# An antibody Fv against a YolD-like protein

The starting design is an antibody Fv: VH: QVQLVQSGAEVKKPGASVKVSCETSGYSYIFFLISWVRQAPGHGLEWMGWIFLYDGATNYAQKLQGRVTMTTDTSTSTAYMELRSLRSDDTAVYYCARSISNRTPLDYWGQGTLVTVSS VL: DIQMTQSPSSVSASVGDRVTITCRASQGISNKLAWFQHKPGKAPKLLIYAASNLRSGVPSRFSGSGSGTDFTLTISSLQPEDFATYYCQQSYSYPWTFGQGTRLEIK

Its target is a YolD-like family protein from Virgibacillus: MQDRGTIKWTASTMMMPEQTAMLKKYFAETEHKEKPILDEQQLADINMKLQCALHNDLTVKVKHFKNHDYYHVKGKLKMINSKRCTLQLNDADHTEIAFENLLDVTVL

The two are predicted to dock like this:
């Protein structure tokens, strides 16, 4: 936070294209989210919810990391593809989420 | 608590096969897989492959393709590694280790199983 | 296959010394790098994962850094129990591969 205001202030007066590109890159990078490291309890919780949803054919909301940001997708589970290490959903887009990008699961 | 307990040491002749077991506790998670890693005397660690305990899916190191088979018994929470057509350079300590496919490789290890291949 | 090259191959150091071990990947592996400690007669022990994340229960004198191709394990103040061989390992692509190891000997 502290230096963002200073950079905005200095960028407002006489900007060359190169200076504008540097400021756009700076602001984009400050909006990037880090991929959180899940602890074992979080992984156990996700595992339990996914197994429950598969067994009972329930709809889930899955939070996942993609392109420096967090996204959600809803759907029933199509399959757990162990060979590809992915979760596949029966949503409109047939979303496939790598295990490493799973952040949370909510059973609906 | 996660524990991996391996079967005991084995002595084999060239051309034979060996099957090492790895019983796990506190598992049944979709993300958990068992890797097998070996270390020959005087050498470093070599990854051999992994298997998911959930569904038995495998991924073998290409060097060992055709000689290794990894299997599971989900009722006993046990992974197995079979290495066939043994050679003297297969003499090694064989480890099983848990990997979490979306986070941490090899975070808990079995105690190791010495396999000696000699004529 | 991605080759992992460790440096040095061995190091002798005294208790209290700062020790640095490096690991270089033959191609970029992002942060998919782990460090292991291996003592004779025992199973390897995970110290660091995702290049810089200290595993729970590992003393804070251990730290990891780097991304892409160049990685470092640092022990800030060497203790007698740190005598071991250290391995880096990549999990970016199959086959997963280890460095050749660095043997740390305490004088």
């Amino acid at each position: 936070m502290q230096d963002r205001g200073t950079i905005k202030w200095t960028a407002s007066t006489m900007m060359m294209p190169e200076q504008t590109a540097m400021l756009k890159k700076y602001f984009a990078e400050t909006e990037h989210k880090e991929k959180p490291i899940l602890d074992e309890q979080q992984l156990a919780d996700i595992n339990m919810k996914l197994q429950c949803a598969l067994h009972n054919d329930l709809t889930v909301k899955v939070k996942h990391f993609k392109n420096h940001d967090y996204y959600h997708v809803k759907g029933k589970l199509k399959m757990i593809n162990s060979k590809r290490c992915t979760l596949q959903l029966n949503d409109a887009d047939h979303t496939e989420i790598a295990f490493e990008n799973l952040l949370d699961v909510t059973v609906l | 608590q996660v524990q991996l307990v391996q079967s005991g040491a084995e002595v084999k002749k060239p051309g034979a096969s060996v099957k090492v077991s790895c019983e796990t506790s506190g598992y049944s998670y979709i993300f958990f897989l068992i890797s097998w890693v070996r270390q020959a005397p005087g050498h470093g660690l070599e990854w051999m492959g992994w298997i998911f305990l959930y569904d038995g899916a495998t991924n073998y190191a290409q060097k060992l393709q055709g000689r290794v088979t990894m299997t599971t018994d989900t009722s006993t929470s046990t992974a197995y590694m079979e290495l066939r057509s043994l050679r003297s350079d297969d003499t090694a300590v064989y480890y099983c280790a848990r990997s979490i496919s979306n986070r941490t490789p090899l975070d808990y290890w079995g105690q190791g199983t010495l396999v000696t291949v000699s004529s | 296959d991605i080759q992992m090259t460790q440096s040095p191959s061995s190091v002798s150091a005294s208790v209290g010394d700062r020790v640095t071990i490096t690991c270089r990947a033959s191609q970029g592996i992002s942060n998919k790098l782990a460090w292991f400690q291996h003592k004779p007669g025992k199973a390897p022990k995970l110290l660091i994962y995702a290049a810089s994340n200290l595993r729970s229960g590992v003393p804070s004198r251990f730290s990891g850094s780097g991304s892409g191709t160049d990685f470092t394990l640092t022990i800030s103040s060497l203790q007698p129990e740190d005598f071991a061989t250290y391995y880096c390992q990549q999990s970016y692509s199959y086959p997963w591969t280890f460095g050749q190891g660095t043997r740390l000997e305490i004088k």

All structures and binding effects here come from computation, not measurement. Numbering runs sequentially along each chain.

Heavy-chain Tyr29, Ile30 and Phe31 lie along the target helix around Asn47, while heavy-chain Phe52, Tyr54 and Asp55 meet the target's Ile80 to Cys85 stretch. Heavy-chain Arg98 and light-chain Lys32 form salt bridges with target Glu40 and Glu100, respectively. Each step mutates the reference, the best design so far.

## Heavy-chain A57V

What does A57V do in CDR-H2? Computed binding goes up, making this the reference. Alanine only grazes target Ser82 and Lys83; valine rests against both, probably filling spare room, although heavy-chain Tyr54 leaves target Ile80.

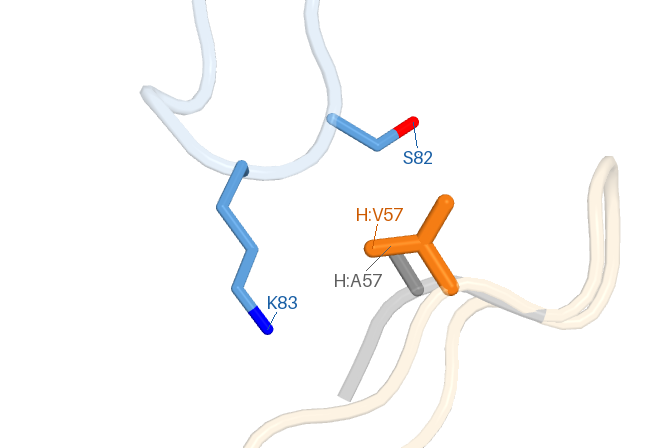
Heavy-chain A57V, with the old side chain gray, the new one orange, and target Ser82 and Lys83 blue. In every panel, a dashed line is a polar contact in that particular model; the discussion ignores those that don't recur across predictions.

## Heavy-chain Y29L+S101I+D107Y

How does Y29L+S101I+D107Y fare? Computed binding rises, and all three mutations are kept. Position 29 trades target Leu43 and Ala44 for Met48. Ile101 lies against target Leu43, Ile46, Asn47 and Phe99, whereas serine made little contact. Tyr107 meets target Glu40, replacing a like charge.

The pose shifts, with heavy-chain Phe31 taking over target Leu50 from heavy-chain Ile30. Nonpolar burial and reduced repulsion may both help, but their shares are unknown.

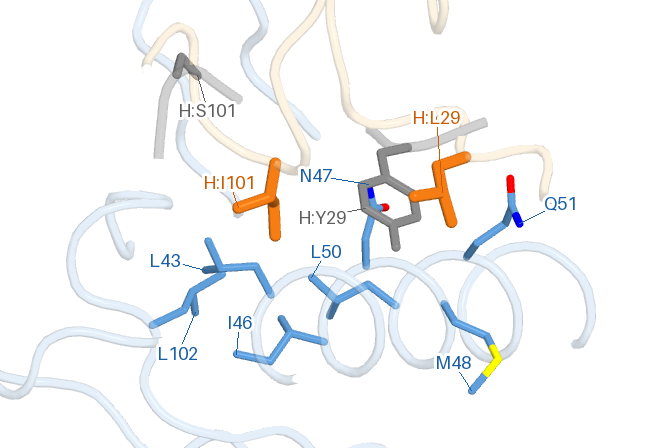
Heavy-chain S101I+Y29L near target Leu43, Asn47 and Met48, with the old binder laid onto the new pose.

## Heavy-chain L29F

Does a ring from L29F matter? Computed binding holds level, so leucine stays. Both side chains touch target Asn47 and Met48, suggesting that extra bulk adds little.

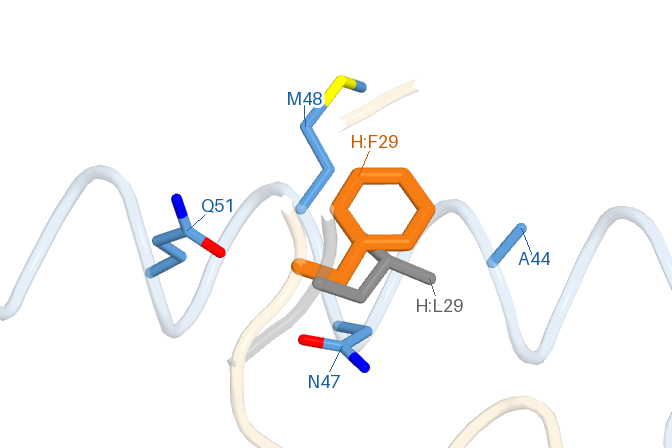
Heavy-chain L29F beside target Asn47 and Met48.

## Heavy-chain N102P+R103I

What follows from N102P+R103I in CDR-H3? The pair sends computed binding up and joins the reference. Asn102 and Arg103 had hydrogen bonds to the backbone of target Glu100 and Lys83. Now Pro102 sits on target Cys85 and Phe99, Ile103 meets target Glu100, and heavy-chain Trp50 reaches target Cys85. Nonpolar packing may outweigh the lost bonds.

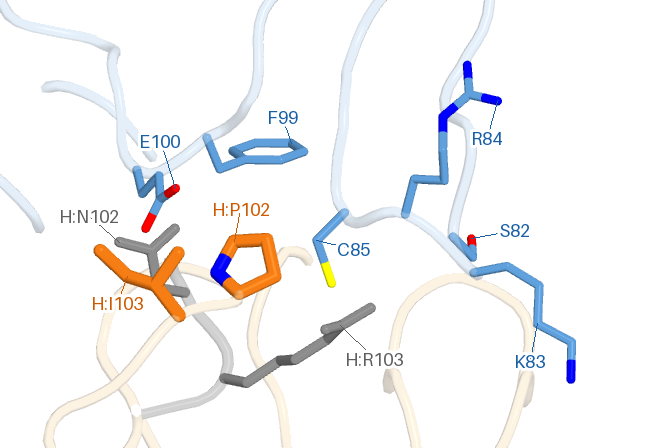
Heavy-chain N102P+R103I near target Lys83, Cys85, Phe99 and Glu100.

## Heavy-chain Y27M+I30L

And Y27M+I30L in CDR-H1? Computed binding is about the same, and the reference stands. Neither residue at 27 holds a steady contact, and position 30 bonds to target Gln51 through its backbone, which leucine preserves.

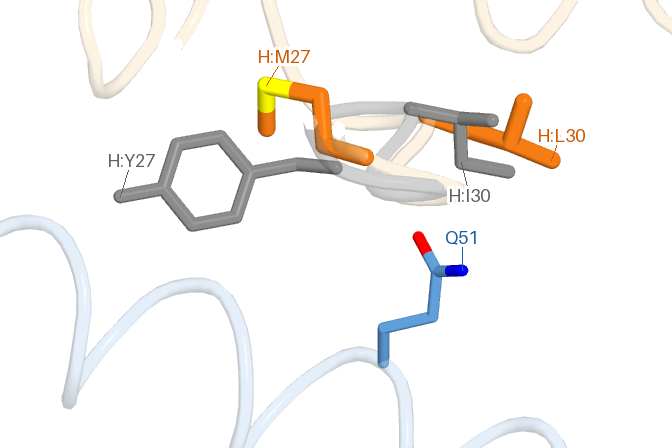
Heavy-chain Y27M+I30L with target Gln51.

## Heavy-chain I101T

What happens with I101T? Computed binding goes down sharply, so isoleucine stays. Threonine keeps target Leu43 but loses Asn47 and Phe99. It is probably too short and polar for this largely nonpolar patch.

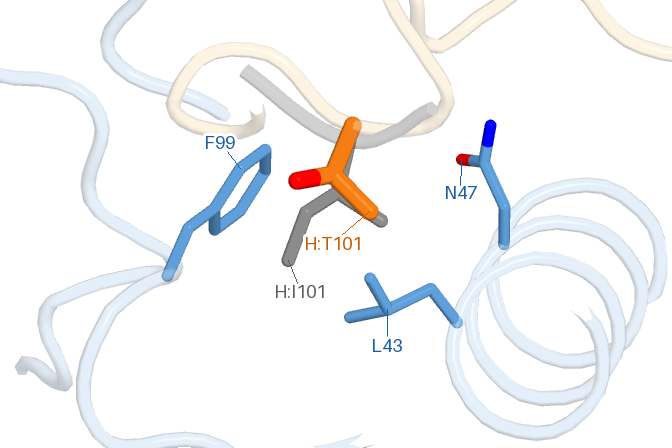
Heavy-chain I101T with target Leu43, Asn47 and Phe99.

## Light-chain Y49K+R55G

How does the design take Y49K+R55G? Computed binding falls steeply, and the pair is dropped. Framework position 49 exchanges packing against target Ile37 for a hydrogen bond to the target Leu38 backbone, while glycine removes Arg55's salt bridge to target Glu40. Either loss could matter, as could heavy-chain contacts lost at target Lys83 and Cys85.

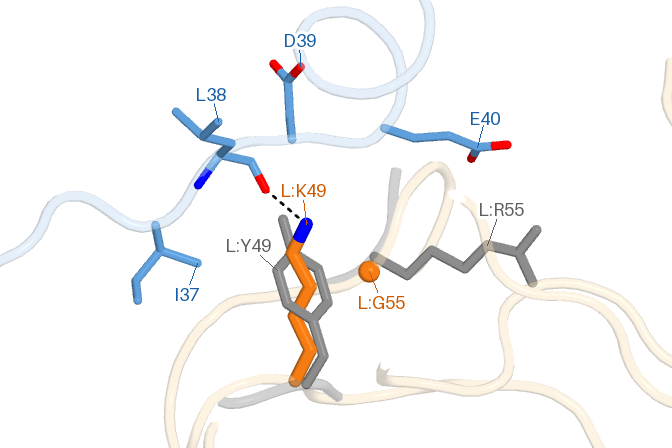
Light-chain Y49K+R55G near target Ile37, Leu38 and Glu40.

## Heavy-chain F31M+W50F

Where does F31M+W50F lead? Computed binding goes down, and neither is kept. Phe31 spans target Asn47, Leu50, Gln51, Leu54 and Ile80, whereas methionine merely brushes Gln51. The smaller ring at 50 loses target Cys85, so both mutations may leave nonpolar surface uncovered.

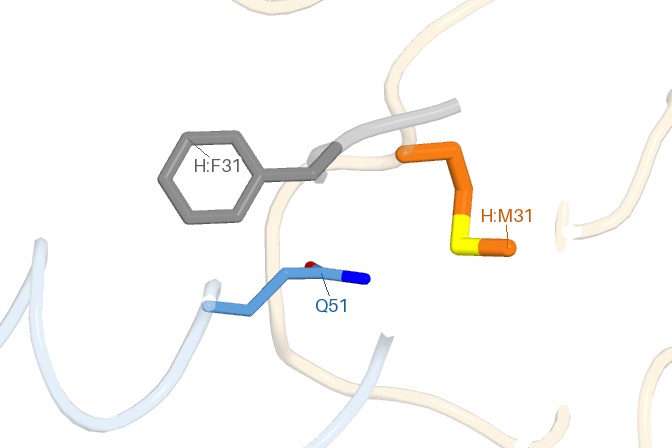
Heavy-chain F31M near target Gln51, with the old binder laid onto the new pose.

## Heavy-chain F31Y+Y108F and light-chain N53I

What about F31Y+Y108F with N53I? Computed binding drops far below the reference, which remains. The mutations add a hydroxyl to heavy-chain Phe31, take one from heavy-chain Tyr108, which bonds to target Glu40, and replace light-chain Asn53 beside target Ile37. The variant cannot be placed reliably, so its contacts offer no explanation.

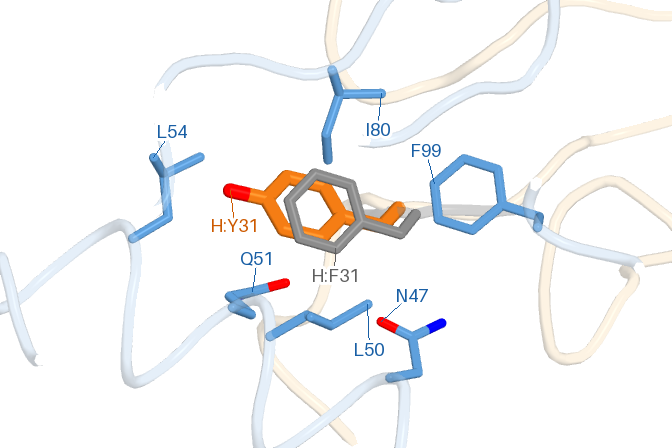
Heavy-chain F31Y with target Leu50, Leu54 and Ile80.

## Heavy-chain L33I and light-chain R55G

What comes of pairing L33I with R55G? It brings computed binding down, and both are discarded. Heavy-chain Ile33 scarcely reaches target Cys85, where leucine sat closely. The light-chain salt bridge to target Glu40 disappears again, and a new hydrogen bond from light-chain Ser56 to that glutamate apparently cannot offset the combined losses.

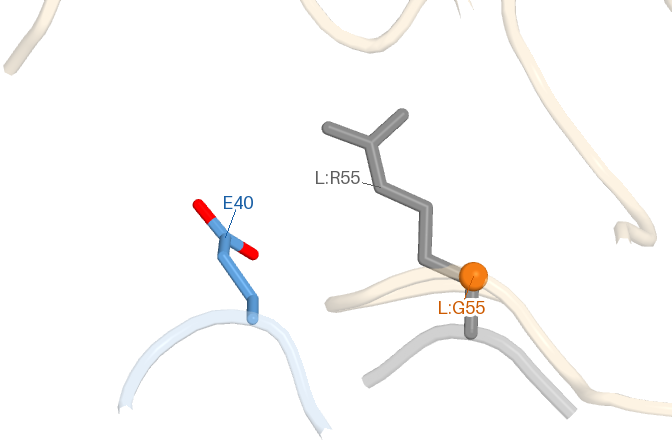
Light-chain R55G beside target Glu40.

## Heavy-chain L29N

How does the polar swap L29N do? Computed binding is essentially unchanged, and leucine remains. Asparagine gives up target Met48 but hydrogen-bonds to target Asn47 and touches Gln51, plausibly an even trade.

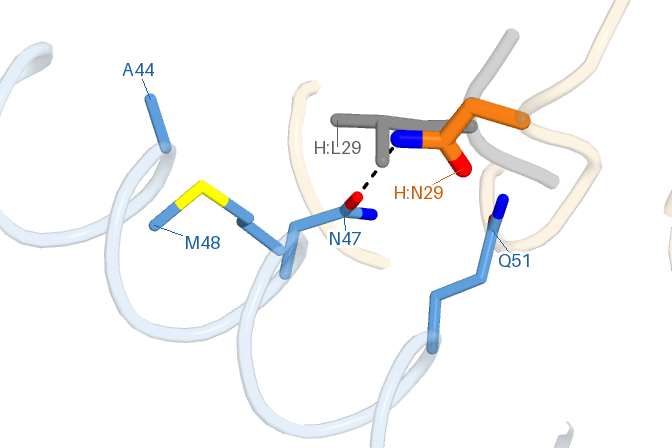
Heavy-chain L29N with target Asn47, Met48 and Gln51.

## Heavy-chain F31W+F52R

What is the effect of F31W+F52R? Computed binding goes far down, so both phenylalanines stay. Tryptophan may crowd the target helix, and arginine puts charge where Phe52 met target Ile80 and Ser82. Without a dependable pose, both explanations are conjecture.

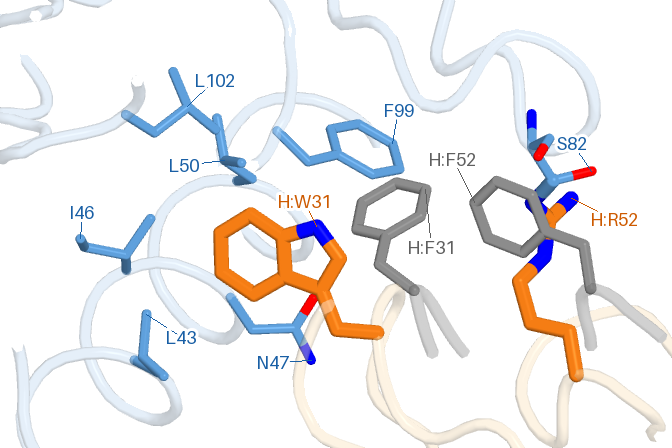
Heavy-chain F31W+F52R with target Asn47, Leu50, Ser82 and Phe99.

## Heavy-chain Y54E and light-chain K32R

Does Y54E with K32R change things? Yes, computed binding falls heavily, and the reference stands. Light-chain Arg32 preserves the salt bridge to target Glu100, but heavy-chain Glu54 loses tyrosine's contacts with target Leu54 and Ile80. A charge facing those nonpolar residues is the likelier cause.

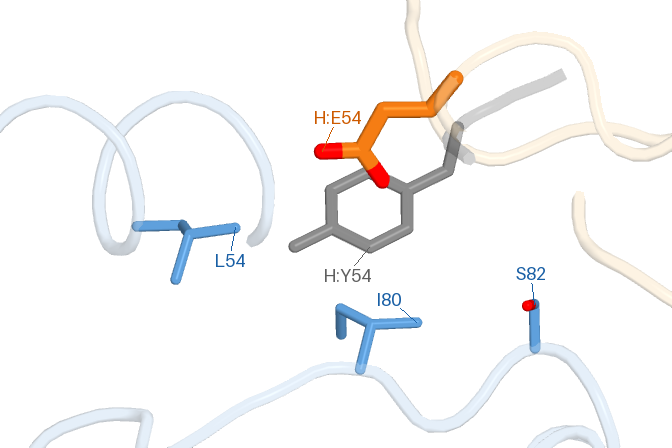
Heavy-chain Y54E near target Leu54 and Ile80.

## Heavy-chain D55L

What does D55L bring? Computed binding goes down a long way, so aspartate is retained. Leucine's side chain cannot reproduce its hydrogen bond to target Ser82. That may be the reason, though the variant's pose is too uncertain to tell.

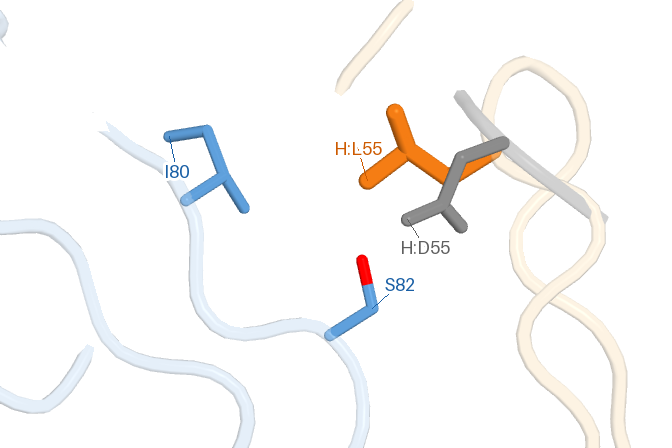
Heavy-chain D55L near target Ile80 and Ser82, with the variant laid onto the earlier pose.

## Heavy-chain F52Y+Y54A and light-chain K32P

How does F52Y+Y54A with K32P turn out? Computed binding plunges, and none is carried forward. Heavy-chain Tyr52 keeps target Ser82 but loses Ile80, heavy-chain Ala54 makes no lasting contact, and light-chain Pro32 cannot pair with target Glu100. Heavy-chain CDR-H1 also loosens, so the damage may be shared.

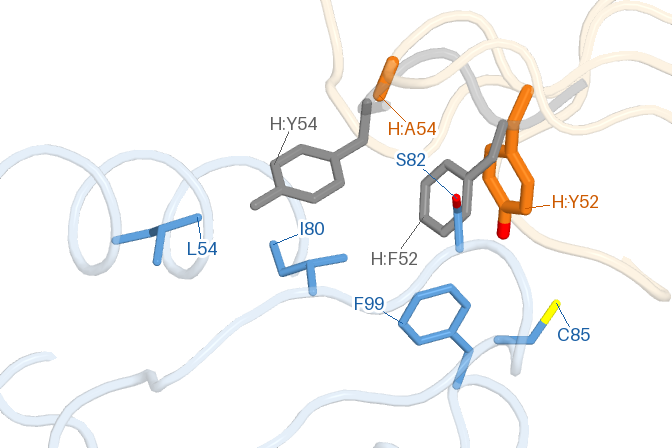
Heavy-chain F52Y+Y54A with target Leu54, Ile80 and Ser82.

## Heavy-chain S28K+F32I

What does S28K+F32I do in CDR-H1? Computed binding goes up, and this becomes the reference. Position 28 keeps its backbone hydrogen bond to target Gln51, and position 32 still only skims target Asn47. These contacts do not explain the gain.

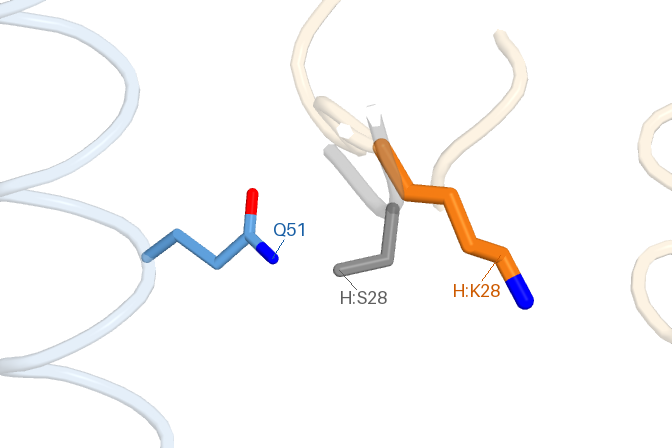
Heavy-chain S28K beside target Gln51.

## Heavy-chain I101S

What if I101S restores the original serine? Computed binding goes down, and isoleucine stays. Serine hardly reaches target Leu43 and Asn47, and several heavy-chain contacts with target Cys85 vanish. As with threonine, a small polar side chain seems unable to fill the site.

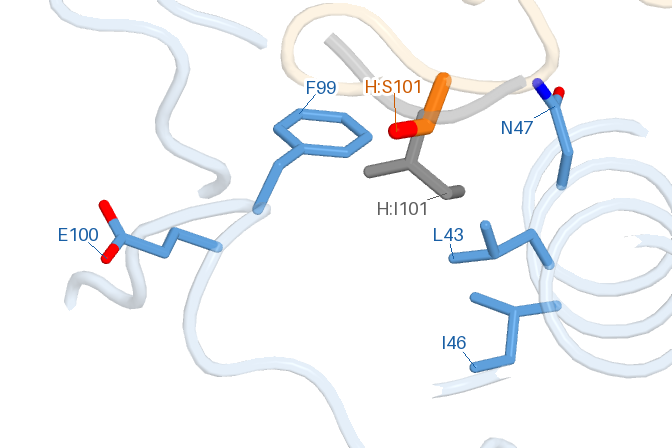
Heavy-chain I101S with target Leu43, Asn47 and Phe99.

## The final design and what the target favors

The best design carries heavy-chain S28K+Y29L+F32I+A57V+S101I+N102P+R103I+D107Y, with a confidently predicted interface and computed binding far above the start.

Its sequence is: VH: QVQLVQSGAEVKKPGASVKVSCETSGYKLIFILISWVRQAPGHGLEWMGWIFLYDGVTNYAQKLQGRVTMTTDTSTSTAYMELRSLRSDDTAVYYCARSIIPITPLYYWGQGTLVTVSS VL: DIQMTQSPSSVSASVGDRVTITCRASQGISNKLAWFQHKPGKAPKLLIYAASNLRSGVPSRFSGSGSGTDFTLTISSLQPEDFATYYCQQSYSYPWTFGQGTRLEIK

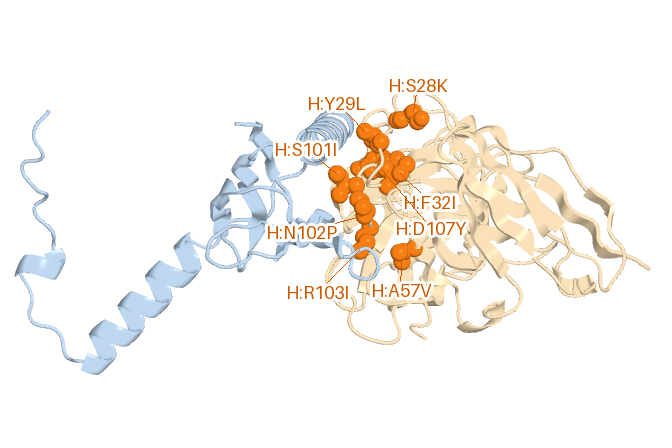
The final complex, with the target pale blue, the binder pale orange and mutated side chains as orange spheres.

The predictions favor nonpolar cover over the target helix around Asn47 and the neighboring Ile80, Cys85 and Phe99. On the heavy chain, that means aromatic Phe31, Phe52 and Tyr54, aliphatic Val57 and Ile101, and the Pro102 and Ile103 pair. Of these, only Val57 and Ile101 are supported by single mutations. Heavy-chain position 29 is tolerant, accepting leucine, phenylalanine or asparagine.

Around this core, the predictions favor matched polar partners: heavy-chain Asp55 for target Ser82, a positive light-chain residue 32 for target Glu100, and light-chain Arg55 with heavy-chain Tyr107 and Tyr108 for target Glu40. They disfavor small polar residues at heavy-chain 101 and leucine at heavy-chain 55. Combined mutations also argue against replacing heavy-chain Phe31, putting charge at heavy-chain 52 or 54, or removing the light-chain salt bridges.